# Side-chain replacements in a minibinder against a GNAT acetyltransferase

The target was an acetyltransferase (GNAT) family protein from the Rhizobium/Agrobacterium group.

Target sequence: MLLVPATTADIGDIVELVNKAYRDENPKGGWTDERELLAGPRIGEERLADMIAHENCVVLLCRRYEDAKLIGCVAVKEMEHGMWHLSLLAVDPALQAAGLGRAILTAAEKYVLEREGRSIQITVIGLRKSLLEWYVRRGYAQTGVIEVFPYDDESVGTPLRQDLSLIVLRKSLDRPTSLRSRETYF

Starting binder: MKYSGEYWIVGDGDIIYVVFTVNHDGDIYFFILEVNLKDFKSKEELEEYLEDKLEEVIRQILEKAKR

In silico complex, binder last:
Amino acid sequence: MLLVPATTADIGDIVELVNKAYRDENPKGGWTDERELLAGPRIGEERLADMIAHENCVVLLCRRYEDAKLIGCVAVKEMEHGMWHLSLLAVDPALQAAGLGRAILTAAEKYVLEREGRSIQITVIGLRKSLLEWYVRRGYAQTGVIEVFPYDDESVGTPLRQDLSLIVLRKSLDRPTSLRSRETYF
Amino acid sequence: MKYSGEYWIVGDGDIIYVVFTVNHDGDIYFFILEVNLKDFKSKEELEEYLEDKLEEVIRQILEKAKR
């Protein structure tokens, strides 16, 4: 499986994957599933095109090597003071039991670290307790900040409740002890 | 041409994922490998396999980068 930055040619695949992971009834019990909280698409093509075009944002695509099927993605955007925002972490719901989400998150963290990022911030809908716990197990800590859910921004979906909130979590990135490093000259 | 490569083991069950990163002249490439731990008799055997895979991944990435 290869991770590559998205281009505008990938928008259709990304929209399909993200909406399947966040909104589709087929992946019952998916860890990113928001069907009880939000209706409609998780992201539209225009919002995604804006993300891909933004110089400080990259969408990393995980494609199966054999057939180039898009099976996962994650977006990271550089903010200020070495902080990056991570969003759109998604895995094909048929594969979520395989731990691929952890691997993609690790790759995103290494991407940020290689660009000298110091921390990653995420926001999670507060009612999504299992997702919050999942990020905590990956080393993310609740900051104590709770952001107002953007009820007037239809690009994130149609709220089915009026008690939504965004819990802000953060992880400090340390340069871990590398298991292996190799330098080769040709 | 100068490159460096690393790998990171992710997971705690029989099926794990190995994240390979390859840095080539400031460009960073990622490869994820699924590994079944039942295929290995020791940690040393696994590490040897991953070292060989890292070299293979590096060659594949460098081949594509020439294009």

All structures, and all judgments of whether binding rose, fell or held, were computed rather than measured.

## I32L

Let's talk about I32L, which was predicted to hurt binding. I32, in the binder's third strand, made a backbone hydrogen bond with target M1 and rested against target A103 and I104. With leucine, the complex could not be modelled reliably. The two side chains are equal in size, so isoleucine's branching near the backbone, which suits strands, may have mattered. The starting design remained the parent.

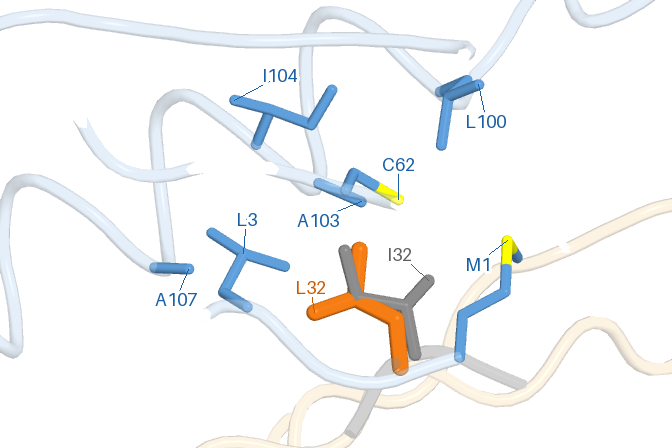
I32L near target M1, A103 and I104, with the old side chain gray, the new one orange and target residues blue. In every panel, a dashed line is a polar contact in that particular model; a bond that most other predictions lack is treated as absent in the text.

## K64Y

The K64Y variant was a stronger predicted binder than the parent. K64, in the binder's helix, only grazed target L2, whereas tyrosine lay against both L2 and V4. A broad ring probably covered these nonpolar side chains better than a flexible, charged lysine. Binder I32 also gained contact with target L100, and binder Q60 with target Y65. This variant became the parent.

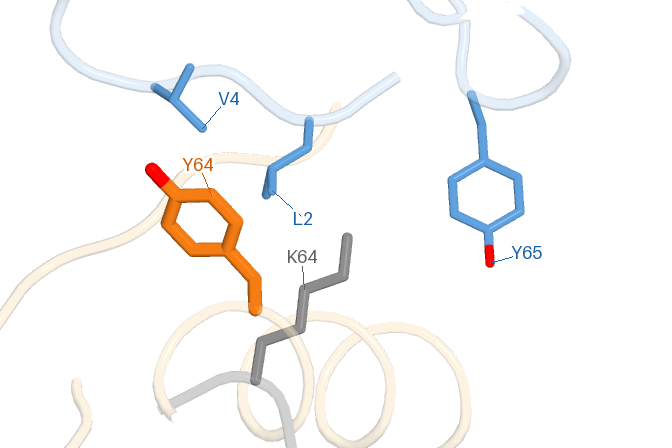
K64Y beside target L2, V4 and Y65.

## G5A/N23K

The G5A/N23K mutant was expected to bind more avidly than the parent. In the first strand, G5 had only brushed target R180, while A5 made a backbone hydrogen bond with target R182. In the second strand, N23 had lacked a lasting partner, while K23 formed a salt bridge with target E114. Either replacement could have supplied the gain, and both were carried forward.

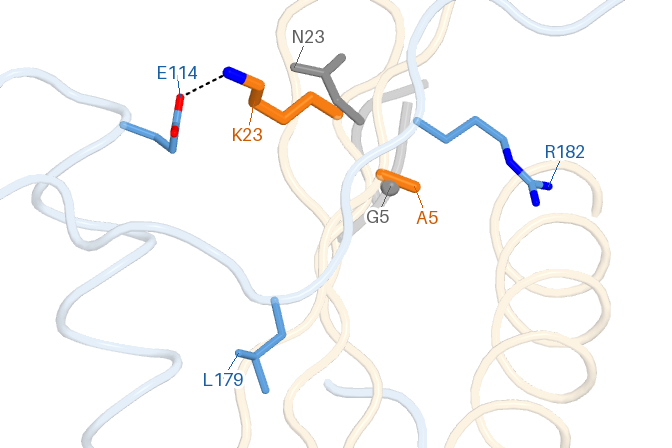
G5A/N23K with target E114, L179 and R182.

## K23L

For K23L, the predicted effect on binding was essentially null. Leucine still leaned on target E114 but could not form the salt bridge. That charge pair therefore seemed dispensable, perhaps because side-chain contact served about as well. The parent kept K23.

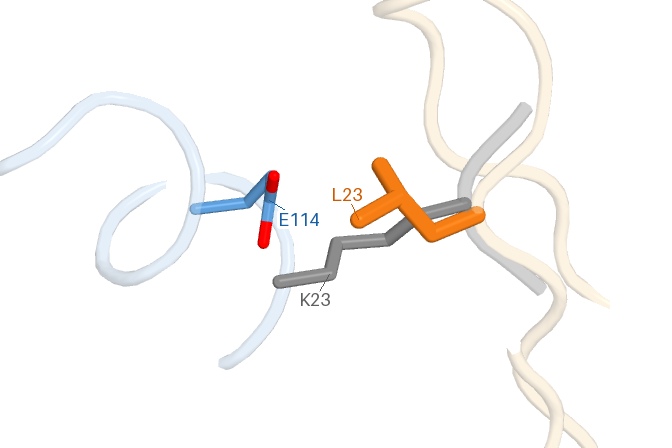
K23L beside target E114.

## I32W

Consider I32W, which was predicted to hurt binding severely. The parent's isoleucine nestled among target M1, L3, L100, A103 and I104, and tryptophan gave no trustworthy bound arrangement. Its large ring probably could not fit there. Together with I32L, this suggested a site sensitive to both shape and size, and I32 stayed.

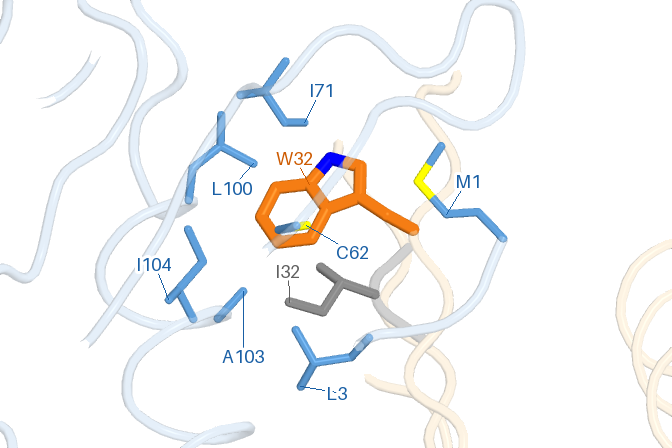
I32W among target M1, L3, L100, A103 and I104.

## L54F

The L54F variant was about equal to the parent in predicted binding. L54, in the binder's helix, scarcely reached target R180, while phenylalanine lay against R180 and R182. Aromatic rings can stack with arginine, but the added contact brought no evident benefit, and the replacement was dropped.

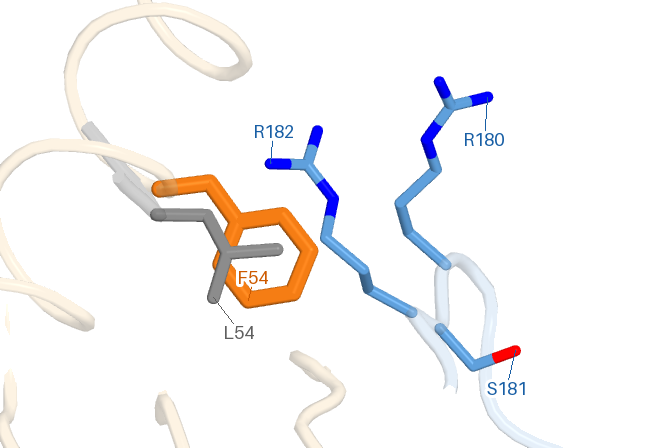
L54F near target R180, S181 and R182.

## Y7W/F31Y

The Y7W/F31Y mutant was expected to bind more tightly than the parent. Y7, in the first strand, had touched target L179 and R180 and hydrogen-bonded to them through the backbone, whereas W7 held no persistent contact in this model. In the third strand, Y31 preserved phenylalanine's contacts with target M1 and L2 and added a hydrogen bond to the M1 backbone. The new hydroxyl was a plausible source of the gain, but neither replacement was tested alone. Both entered the parent.

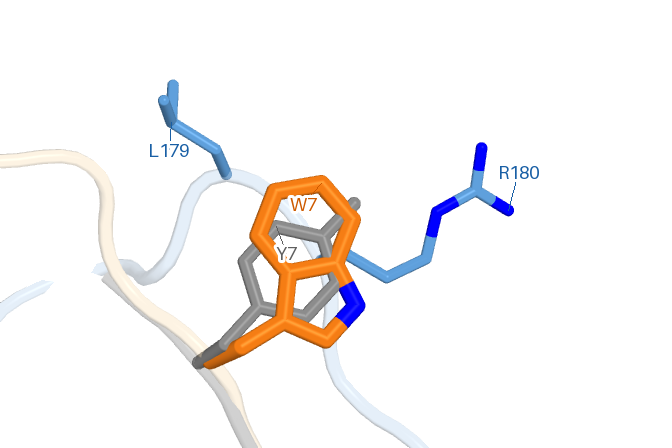
The Y7W replacement near target L179 and R180.

## F30L

For F30L, the computed effect on binding was favorable. F30, in the third strand, had contacted target L3, A107, K110 and Y111. Leucine gave up K110 but kept the rest, including the backbone hydrogen bond with L3. Nearby, binder I28 gained target Y111, while binder I32 lost target L100. A smaller hydrophobic side chain may have let the strand settle more comfortably against the target helix. This variant became the parent.

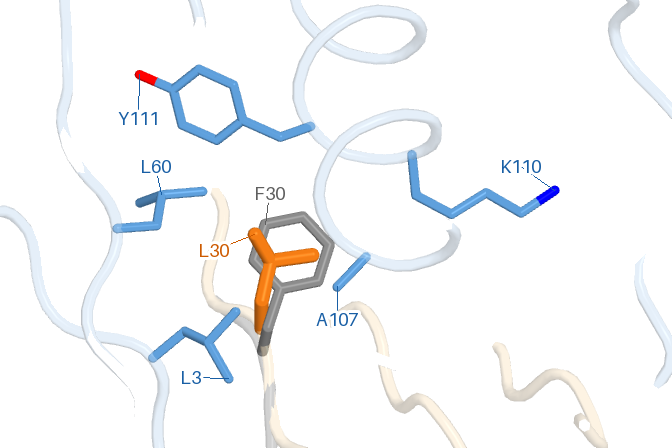
F30L among target L3, A107, K110 and Y111.

## L30A

Next came L30A, which was predicted to weaken binding. Alanine retained the contact and backbone bond with target L3 but no longer reached A107 or Y111. Binder K23 also lost some contact with target E114, although binder I28 picked up target R115. Position 30 apparently had a preferred size, with alanine leaving empty the space that leucine filled. L30 was retained.

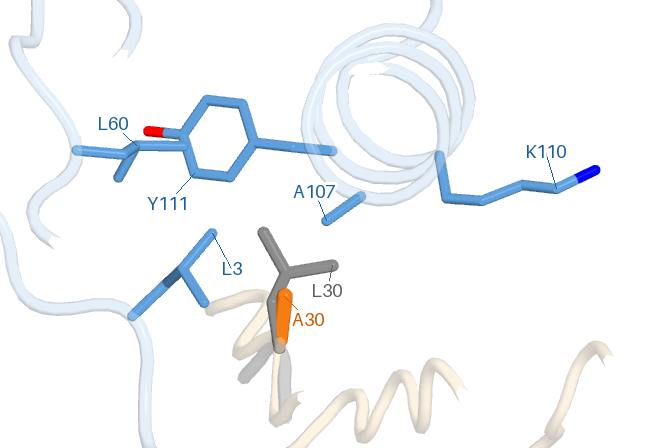
L30A among target L3, A107 and Y111.

## M1H

The M1H variant was much like the parent in modelled binding. The binder's first residue, in a loop, traded a backbone hydrogen bond with target Y185 for one with F186, which the histidine also touched. Binder V10 gained target A103. These chain ends seemed able to pair in more than one way, and the parent kept methionine.

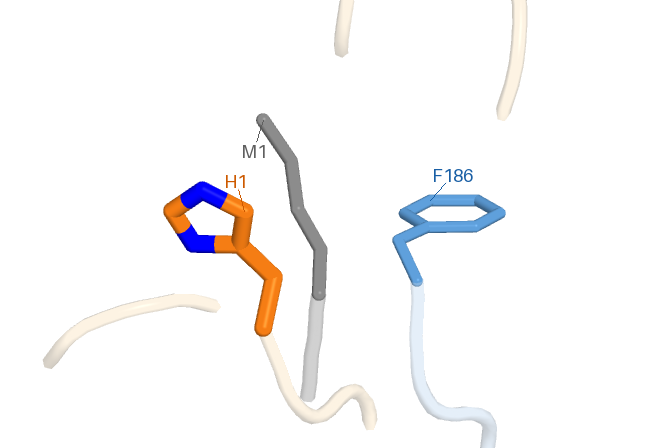
The binder's M1H replacement beside target F186.

## Y64K

The Y64K mutant was expected to bind far less avidly than the parent. Restoring lysine removed the ring from target L2 and V4, leaving only a glancing touch on L2. The binder shifted on the target, losing the contact between its W7 and target R180, which the parent's model now showed, and the salt bridge between its E55 and target R182. Tyrosine thus appeared to steady the whole arrangement, and it stayed.

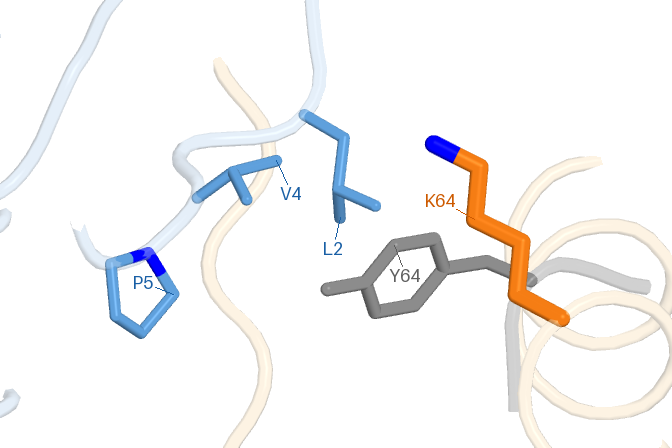
Y64K near target L2, V4 and P5.

## L30M/Y64H

For L30M/Y64H, the predicted effect on binding was unfavorable. M30 kept leucine's contacts and reached target L60 as well, while H64 still touched target L2 and V4. The contacts therefore did not explain the loss. Methionine's flexibility or histidine's smaller, more polar ring might have been responsible, and neither replacement was kept.

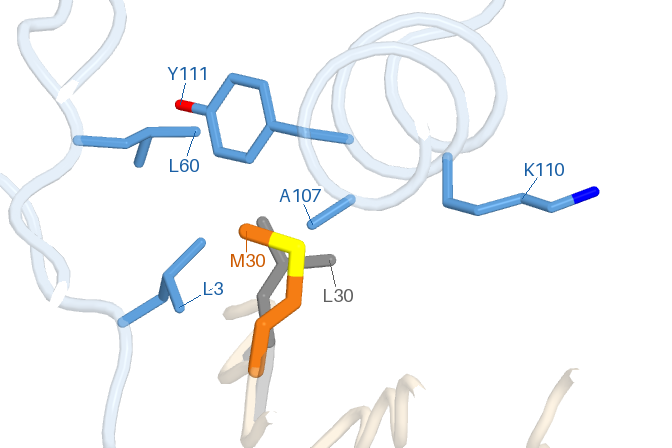
The L30M replacement among target L3, L60, A107 and Y111.

## E47K

Let's turn to E47K, which was predicted to leave binding about the same. E47, in the binder's helix, formed a salt bridge with target R180, while lysine found no stable partner. Even charge reversal was tolerated, perhaps because binder E51 also paired with that arginine in the parent. The parent was unchanged.

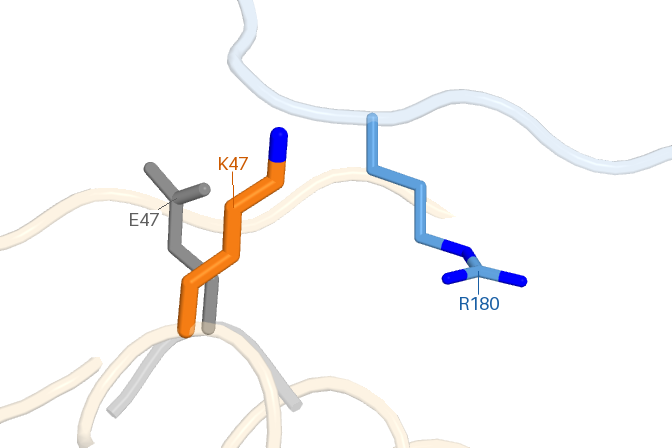
E47K near target R180.

## W8E/L62M

The W8E/L62M variant was on a par with the parent in predicted binding. W8, in the first strand, had touched target K110 and S178; glutamate lost S178 but formed a salt bridge with K110. In the helix, L62 had skimmed target F186, and methionine made no lasting contact. Elsewhere, binder V19 and I58 gained target K110 and F186, respectively, while binder T21 and I28 lost target K110 and Y111. Gains and losses may have cancelled, and neither replacement was adopted.

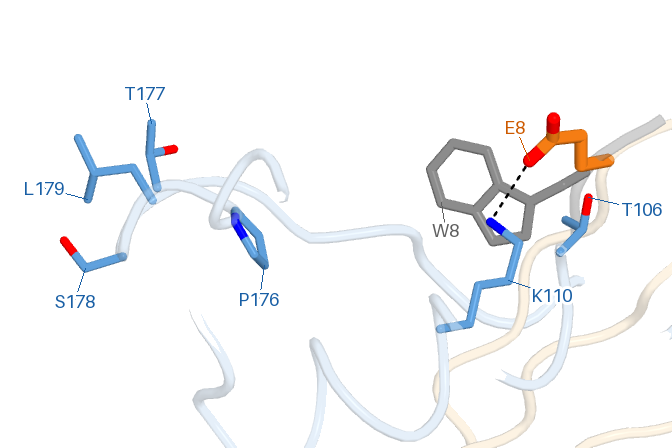
The W8E replacement near target K110, P176 and S178.

## I28V/I58V

The I28V/I58V mutant was expected to bind about as well as the parent. In the third strand, the shorter V28 kept target E114 but lost Y111. Helix position 58 had no regular target contact with either side chain. The binder's W7 contact with target R180 and its E55 salt bridge with target R182 also disappeared, suggesting that neither was essential. The parent stood.

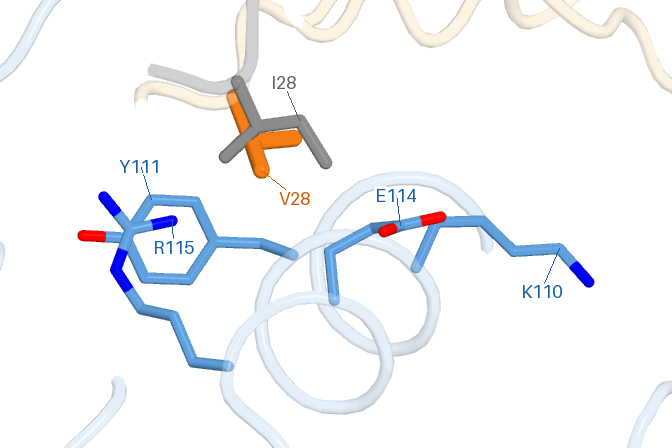
The I28V replacement near target Y111, E114 and R115.

## What the predictions favor

The best design carried G5A/Y7W/N23K/F30L/F31Y/K64Y. It was predicted to bind far better than the starting design, with a confidently modelled interface.

Final binder: MKYSAEWWIVGDGDIIYVVFTVKHDGDIYLYILEVNLKDFKSKEELEEYLEDKLEEVIRQILEYAKR

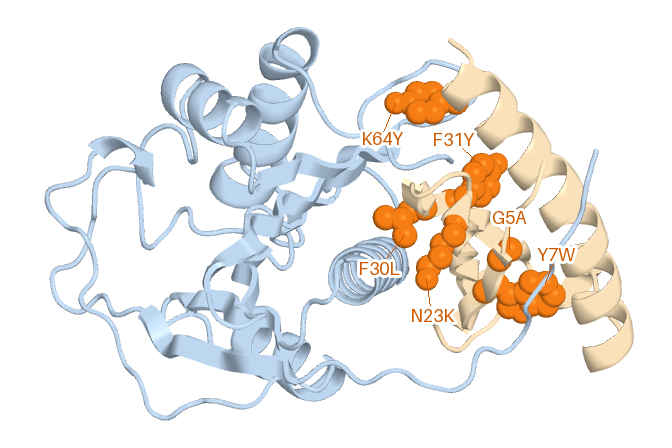
The final complex, with the target pale blue, the binder pale orange and side chains that differ from the start as orange spheres.

The predictions favored a binder whose third strand hydrogen-bonded to the backbone of target M1 and L3 while fitting hydrophobic side chains against the helix bearing target A103, I104, A107 and Y111. Binder V10, Y17 and V19 also covered that helix but were never varied. Binder position 32 did best with isoleucine, and position 30 with the medium bulk of leucine. Position 64 favored tyrosine over target L2 and V4. Tyrosine at 31 added a hydrogen bond, although its benefit, like those of A5, W7 and K23, was never isolated.

The binder's salt bridges from positions 23 and 47 appeared individually expendable, and extra contact at 1 or 54 earned nothing clear. The choices to avoid were leucine or tryptophan at 32, alanine or phenylalanine at 30, lysine at 64, and the combination of M30 with H64.